# Nanobody recognition of a helix on a heme-degrading monooxygenase

The nanobody covered a short helix on the heme-degrading monooxygenase from Bacillales, together with neighbouring loops and part of a strand. This surface mixed exposed hydrophobic side chains with acidic and basic ones.

Target sequence: MIIVNNITKIKKGEGYKLVERFDKTGKIESMEGFLGLEVMITDKLRDYDEVTISTRWDSQESFNNWKNSDAFKQAHSHKGGRPDYIISNKIAFYQVKVTRQPIATIV

Starting nanobody: QLQLVESGGGLVQAGGSLRLSCTASGSVRLMGWFRQGPGKEREFVAVILWRSGSTYYVDSVKGRFTISRDNAKNTLYLQMNSLKSEDTAVYYCAALVSNGDEPDYWGKGTRVTVSS

In silico complex, binder last:
């Protein structure tokens, strides 16, 4: 299992604009090997906002297939280049080595 | 042709409360409140993402203002508590409908005046 994080630095107060773009179901949910997506805002920053799009995949191959798909191209088709509210971004790749699950509780 | 109809502005003493409402005539991706104080540029106050209900606030109103929605009535609310003189502004309801990043529909605004 792998996780891919796109960590985006955004103008202070404008992070909701990137989050809103993910407030819907997209074609990524239908991709083979897709395990989930979260959009996260970093708490307690003073000078900028930070939004992370985190995706989970069963394999590197599954992520690569999405990256090369028409669905990916359509989702990243942005006229005029990078939105003005984005300062910078960084992509981090993670191999998940250990996972622990909660213990079931009484109903 | 989305229409936004605001209400709930008025005169209130410092430390008081007001509730703004805004009804949208159609589907939206998000709705929110912006305000313009005397001699100032219009500023972001709060937004709510329509599908998830996720909320966002400017730091100066955090803990005092609460944005909420009623999906059945297609209505946005702003509960404003512990009002300060700095909150005096025209408050605009705004909505995002298009594929852009900026709200593309705006209400006429409702005036909020906070007196000492």
């Amino acid at each position: 299992m792998i996780i891919v994080n796109n960590i985006t630095k955004i103008k202070k107060g404008e992070g909701y604009k990137l989050v809103e773009r993910f407030d819907k179901t997209g074609k990524i949910e239908s991709m083979e090997g897709f395990l989930g997506l979260e959009v996260m805002i970093t708490d307690k920053l003073r000078d900028y906002d930070e939004v992370t799009i985190s995706t989970r995949w069963d394999s590197q191959e599954s992520f690569n297939n999405w990256k090369n798909s028409d669905a990916f191209k359509q989702a990243h088709s942005h006229k005029g280049g990078r939105p003005d509210y984005i300062i910078s971004n960084k992509i981090a790749f993670y191999q998940v080595k250990v996972t622990r699950q909660p213990i079931a509780t009484i109903v | 042709q989305l229409q936004l109809v605001e209400s709930g502005g008025g005169l209130v003493q410092a430390g008081g409360s007001l509730r703004l409402s805004c009804t949208a005539s159609g589907s939206v991706r998000l709705m929110g409140w912006f305000r313009q104080g005397p001699g100032k540029e219009r500023e972001f106050v709060a937004v709510i993402l329509w599908r998830s209900g996720s909320t966002y606030y400017v730091d100066s109103v955090k803990g005092r203002f609460t944005i909420s929605r009623d999906n059945a009535k297609n209505t946005l609310y702003l509960q404003m508590n512990s009002l300060k003189s700095e909150d005096t502004a025209v408050y605009y309801c705004a909505a995002l409908v298009s594929n852009g990043d900026e709200p593309d529909y705006w209400g006429k605004g409702t005036r909020v005046t906070v007196s000492s």

All structures and binding outcomes described here were computed, not measured. Residues are numbered sequentially along each chain, rather than by an antibody convention.

The target's helix presented Tyr16 and Val19, with Ile41 on the adjacent strand. It also carried the charges of Lys17, Glu20 and Arg21, while target loops supplied Asp23 and Tyr85. Each mutant was made from the running best, initially the starting nanobody, and compared with it.

## 1. Leu49 to Asn

Changing Leu49 to Asn made predicted binding much weaker, and the starting design was kept. The leucine had rested against the target's Val19, Glu20 and Asp23, whereas the mutant could not be placed reliably. A polar amide was probably a poor substitute against the valine and the carbon stems of the acids.

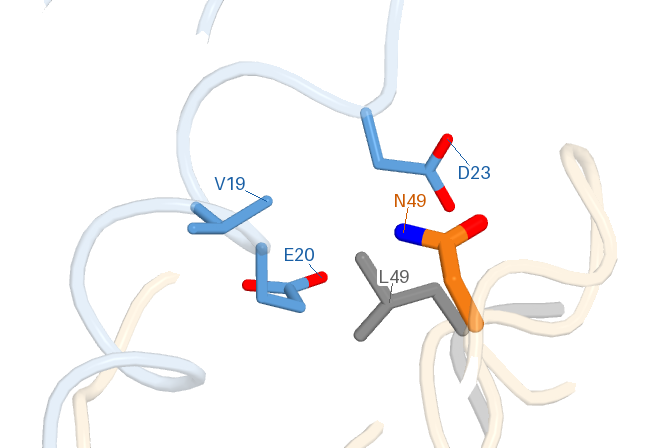
Leu49 to Asn, overlaid on the earlier pose, with the old side chain gray, the new one orange and target Val19, Glu20 and Asp23 blue. Each close-up shows one of several predicted models, with close polar atoms joined by dashes; a bond that most other predictions lack is treated as absent in the text.

## 2. Leu49 to Ala, Arg51 to Lys, Ser52 to Asn

With Leu49 to Ala, Arg51 to Lys and Ser52 to Asn, predicted binding was far weaker, and none was retained. The original residues had all touched target Asp23, and Arg51 had also reached target Lys24 and Thr25. No dependable arrangement emerged, so lost hydrophobic packing could not be distinguished from disturbed hydrogen bonding.

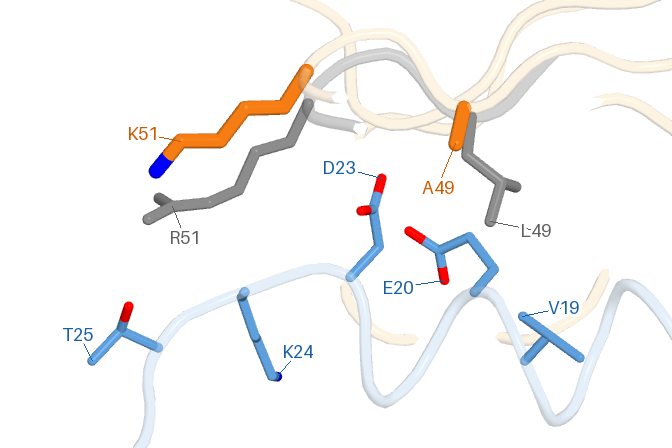
Leu49 to Ala and Arg51 to Lys, overlaid on the earlier pose beside target Val19, Glu20, Asp23, Lys24 and Thr25.

## 3. Arg29 to Tyr

Arg29 to Tyr greatly weakened predicted binding and was discarded. Despite lying near the target's positive Arg21, the arginine had formed a salt bridge with target Glu20. Losing that pairing was a plausible cause, although the mutant's position on the target remained uncertain.

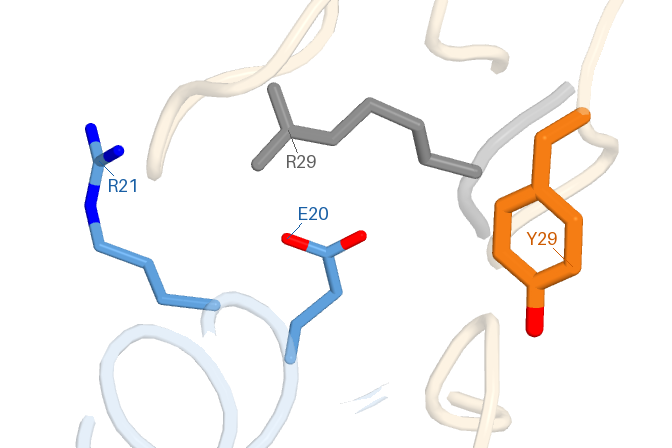
Arg29 to Tyr, overlaid on the earlier pose near target Glu20 and Arg21.

## 4. Arg51 to Thr, Leu96 to Lys, Asp101 to Trp

Together, Arg51 to Thr, Leu96 to Lys and Asp101 to Trp gave stronger predicted binding, and this mutant became the running best. Thr51 kept the backbone hydrogen bond to target Asp23 but let go of target Lys24 and Thr25. Where leucine had only grazed target Glu20, Lys96 formed a salt bridge, though close to the like charge of target Arg21.

Trp101 exchanged a salt bridge with target Arg21 for broad packing across the target's Lys17, Leu18, Arg21, Pro83, Tyr85 and Ile86. Both the new charge pair and the large ring could have helped, but their shares were not separable.

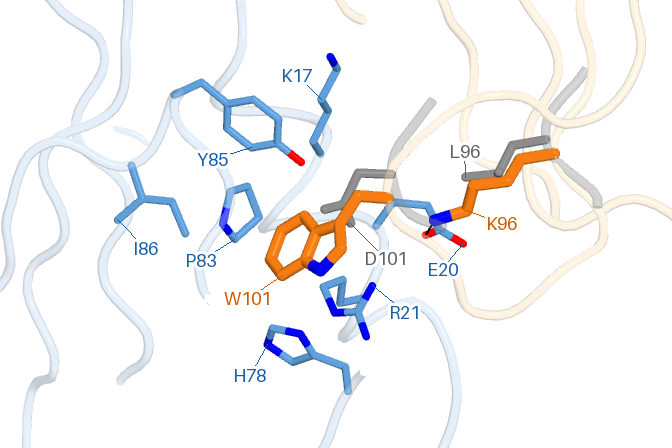
Asp101 to Trp and Leu96 to Lys among target Lys17, Glu20, Arg21, Pro83, Tyr85 and Ile86.

## 5. Trp50 to Tyr, Trp101 to Thr

Predicted binding was weaker after Trp50 to Tyr and Trp101 to Thr, so both tryptophans stayed. Either ring at position 50 merely brushed target Asp23, while Thr101 retained packing only against target Tyr85. Threonine offered neither tryptophan's surface nor aspartate's charge, a possible explanation that this pair did not isolate.

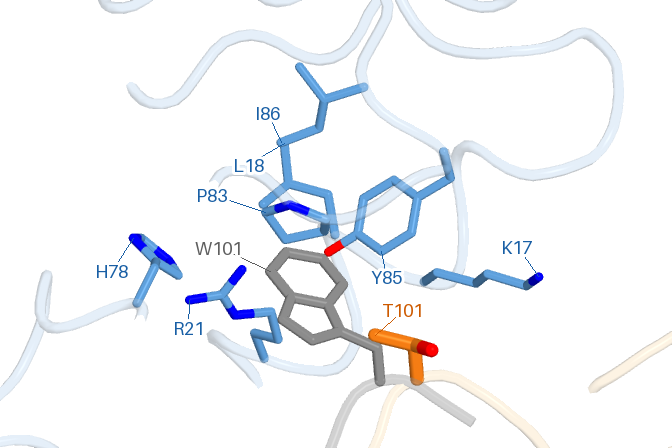
Trp101 to Thr beside target Lys17, Leu18, Arg21, Pro83, Tyr85 and Ile86.

## 6. Val47 to Ile, Ser52 to Gln

The mutant combining Val47 to Ile and Ser52 to Gln was predicted to bind much more weakly and was dropped. Ile47 still lay against target Tyr16. Gln52 preserved the backbone hydrogen bond to target Asp23 but lost the one made by serine's hydroxyl, and nanobody Trp101 slipped off target Ile86. Glutamine may have been too long, although these modest changes did not fully explain so large a loss.

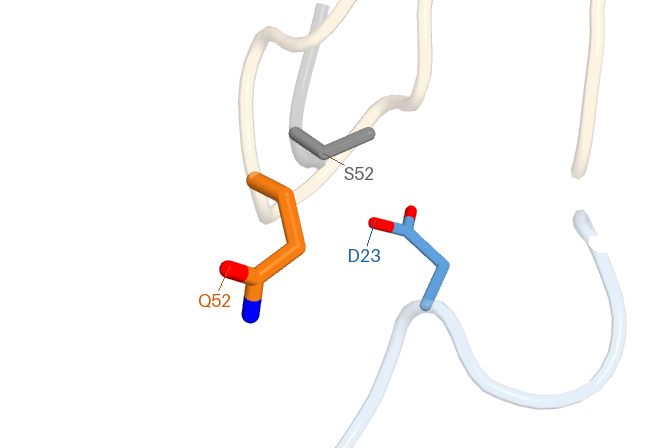
Ser52 to Gln next to target Asp23.

## 7. Leu30 to Phe, Ser52 to Phe

Leu30 to Phe with Ser52 to Phe weakened predicted binding, leaving the running best unchanged. Phe30 met target Tyr16 and Glu20, as leucine had. Phe52 lay against target Asp23 and Lys24 but could not supply serine's side-chain hydrogen bond. New hydrogen bonds from nanobody Trp50 and Thr51 to that aspartate apparently did not offset the cost of the pair.

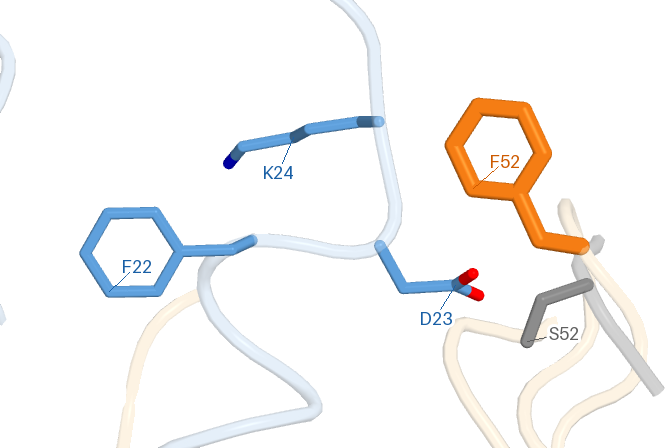
Ser52 to Phe beside target Phe22, Asp23 and Lys24.

## 8. Leu49 to Phe, Thr51 to Arg, Asn99 to Ser

Combining Leu49 to Phe, Thr51 to Arg and Asn99 to Ser left predicted binding far weaker, and the mutant was set aside. The original residues had engaged the target from Val19 to Asp23, but no trustworthy placement was found for their replacements. Since Arg51 had been tolerated in the starting design, suspicion fell on the other mutations, perhaps on crowding by Phe49.

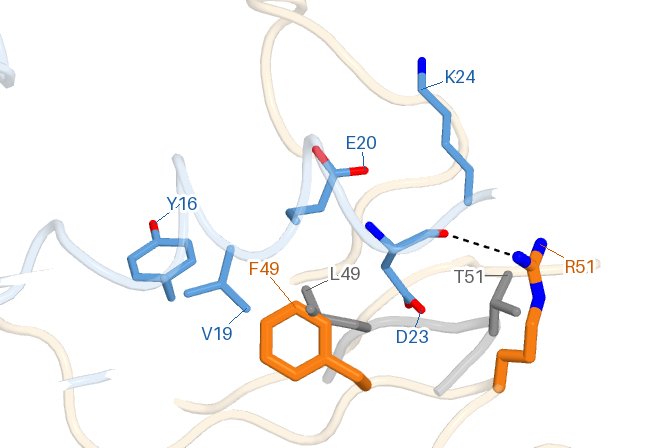
Leu49 to Phe and Thr51 to Arg with target Tyr16, Val19, Glu20, Asp23 and Lys24.

## 9. Tyr56 to Ile

Tyr56 to Ile strengthened predicted binding and was carried forward. Isoleucine touched the same target residues as tyrosine: Tyr16, Val19 and Ile41. Nearby, nanobody Phe34 gained contact with target Tyr16, and nanobody Phe44 with target Gly13. The compact, branched side chain probably fitted this hydrophobic patch better and allowed its neighbours to approach.

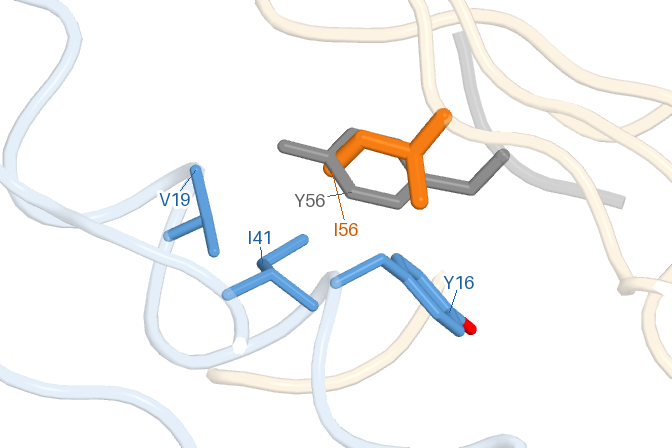
Tyr56 to Ile against target Tyr16, Val19 and Ile41.

## 10. Ser52 to Asn

On its own, Ser52 to Asn gave weaker predicted binding, so serine remained. Serine had bonded to target Asp23 through both backbone and hydroxyl, whereas asparagine scarcely reached it. Although nanobody Thr51 picked up a hydrogen bond to the aspartate, the result suggested that serine's short geometry mattered beyond polarity alone.

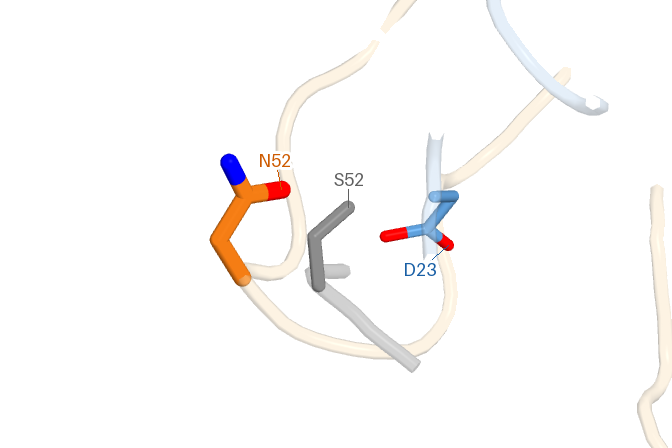
Ser52 to Asn near target Asp23.

## 11. Leu49 to Phe, Ser52 to Leu

For Leu49 to Phe with Ser52 to Leu, predicted binding was much weaker, and neither mutation was kept. Phe49 added target Tyr16 to leucine's former partners, while Leu52 lost the hydroxyl bond to target Asp23. Packing also receded between nanobody Trp101 and target Leu18, and between nanobody Glu102 and target Lys17. The extra bulk may have unsettled the wider fit.

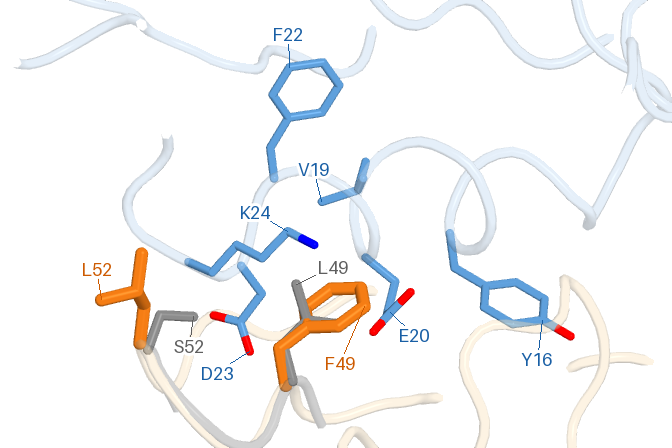
Leu49 to Phe and Ser52 to Leu along target Tyr16, Val19, Glu20 and Asp23.

## 12. Lys96 to Ser, Glu102 to Ala

Lys96 to Ser and Glu102 to Ala sharply weakened predicted binding and were rejected. Their salt bridges, to target Glu20 and Lys17 respectively, disappeared, and neither small replacement held a lasting contact. The nanobody shifted, and its Arg29 also parted from target Glu20. The charge pairs appeared to help orient the binder, though their individual importance was unresolved.

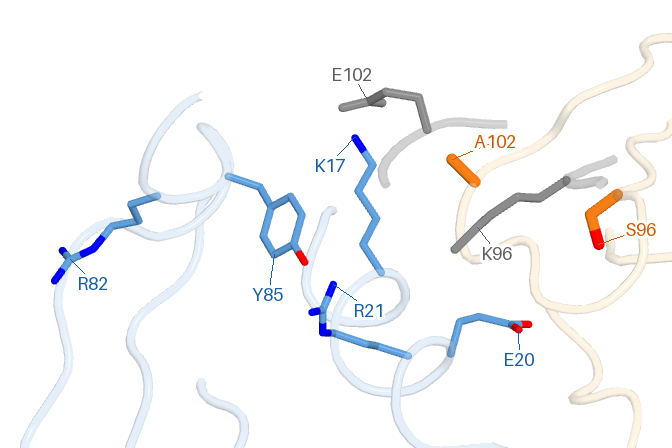
Glu102 to Ala and Lys96 to Ser with target Lys17, Glu20, Arg21, Arg82 and Tyr85.

## 13. Trp101 to Asp

Returning Trp101 to Asp left predicted binding about the same, and the running best kept tryptophan. Aspartate gave up most of the ring's packing but still touched target Tyr85 and restored the salt bridge to target Arg21. Backbone hydrogen bonds from nanobody Asn99 and Gly100 to that arginine were lost. Charge pairing and broad packing seemed comparable ways to occupy this site.

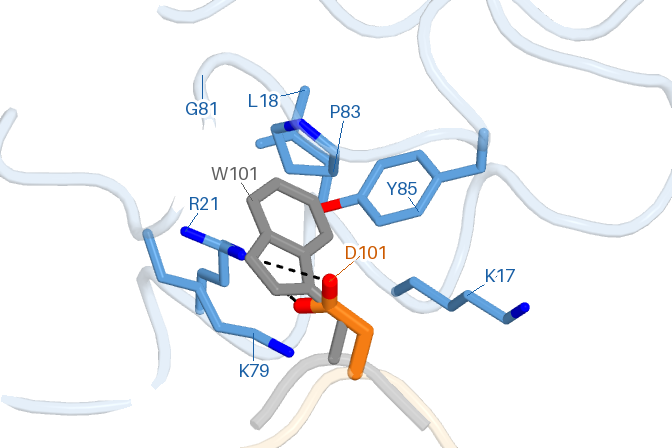
Trp101 to Asp among target Lys17, Leu18, Arg21, Lys79, Pro83 and Tyr85.

## 14. Ile56 to Trp

Predicted binding became weaker with Ile56 to Trp, and isoleucine stayed. Tryptophan covered target Tyr16, Val19 and Ile41 and extended to target Gly15. However, nanobody Phe34 and Phe44 lost the contacts they had gained with isoleucine. Like tyrosine, the large ring probably held its neighbours away from the target.

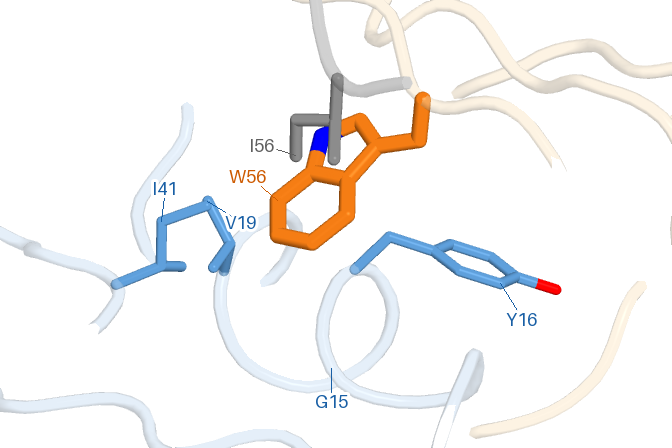
Ile56 to Trp against target Gly15, Tyr16, Val19 and Ile41.

## 15. Ile56 to Val, Trp101 to Leu

Pairing Ile56 to Val with Trp101 to Leu produced weaker predicted binding, and neither was adopted. Valine no longer reached target Val19. Leucine touched only target Pro83 and Tyr85, leaving the helix without offering a compensating charge. Either reduction in size could have accounted for the loss.

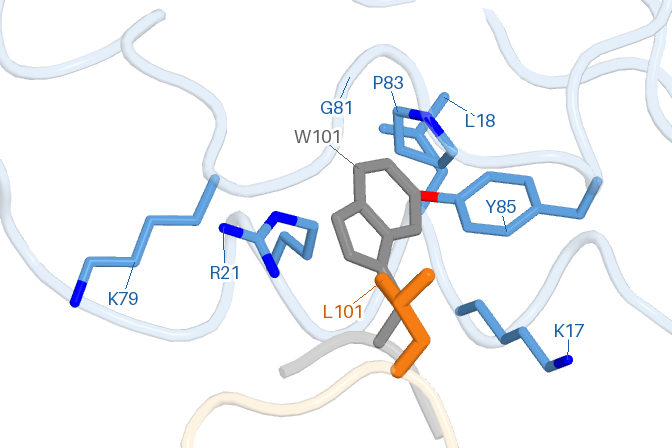
Trp101 to Leu beside target Lys17, Leu18, Arg21, Pro83 and Tyr85.

## 16. Thr51 to Arg, Lys96 to Leu, Trp101 to Asp

After Thr51 to Arg, Lys96 to Leu and Trp101 to Asp, predicted binding was essentially unchanged, and the running best stood. Arg51 regained target Lys24 and Thr25, Leu96 touched target Glu20 without a salt bridge, and Asp101 paired with target Arg21. This reversed the mutations of mutant 4, whose advantage was no longer evident with Ile56 present. The contacts did not reveal why.

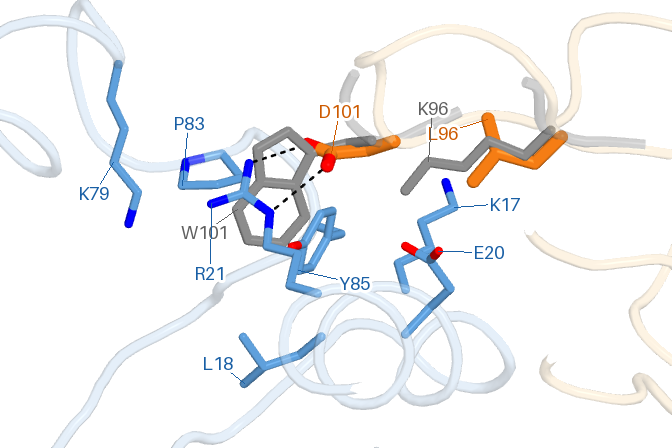
Trp101 to Asp and Lys96 to Leu with target Lys17, Leu18, Glu20, Arg21 and Tyr85.

## 17. Asn99 to Asp, Glu102 to Asp

Asn99 to Asp with Glu102 to Asp gave stronger predicted binding, and both entered the running best. Asp99 kept the backbone hydrogen bond to target Arg21 while adding negative charge near it. The shorter Asp102 preserved the salt bridge to target Lys17 and gained a hydrogen bond to target Tyr85. Either change, or both, may have improved the match to this basic region.

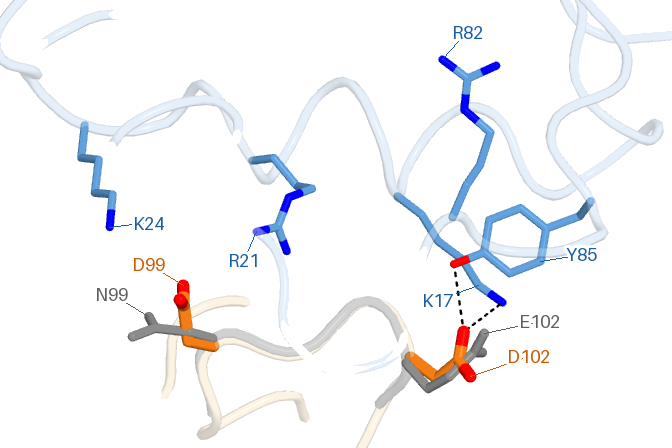
Glu102 to Asp and Asn99 to Asp among target Lys17, Arg21, Lys24, Arg82 and Tyr85.

## The resulting design and the target's preferences

Mutant 17 was the overall best, with a confidently modelled interface and much stronger predicted binding than the start. It carried Arg51 to Thr, Tyr56 to Ile, Leu96 to Lys, Asn99 to Asp, Asp101 to Trp and Glu102 to Asp.

Final nanobody: QLQLVESGGGLVQAGGSLRLSCTASGSVRLMGWFRQGPGKEREFVAVILWTSGSTIYVDSVKGRFTISRDNAKNTLYLQMNSLKSEDTAVYYCAAKVSDGWDPDYWGKGTRVTVSS

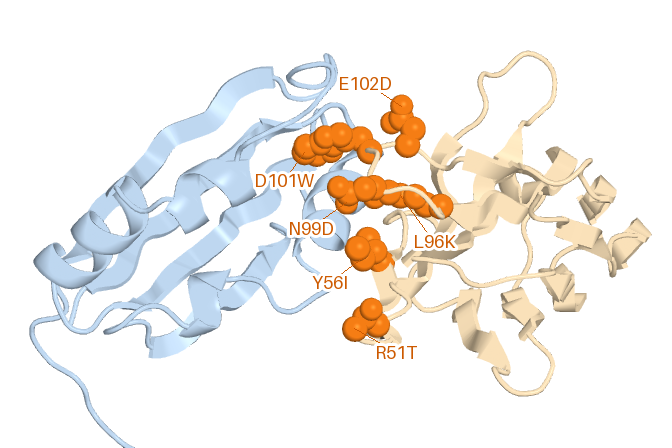
The final complex, with the target pale blue, the nanobody pale orange and side chains that differ from the start as orange spheres.

The predictions favored medium-sized aliphatic side chains around target Val19, namely leucine at nanobody position 49 and isoleucine at 56. At target Asp23 they favored the nanobody's small Ser52, bonding through backbone and hydroxyl. Every mutant that replaced Leu49 or Ser52 had weaker predicted binding, although most carried other mutations too.

Along the helix, the predictions favored complementary charges: nanobody Arg29 facing target Glu20, and aspartates at nanobody 99 and 102, tested together, near target Arg21 and Lys17. Nanobody position 101 accepted either a broad tryptophan or a salt-bridging aspartate, and Thr51 and Lys96 were replaceable in combination with it.

The choices to avoid, by these predictions, were asparagine at nanobody 49, tyrosine at 29, larger residues at 52, aromatic rings at 56 and removal of the charges at 96 and 102 together. Smaller neutral residues at 101 were also suspect, though never tested alone.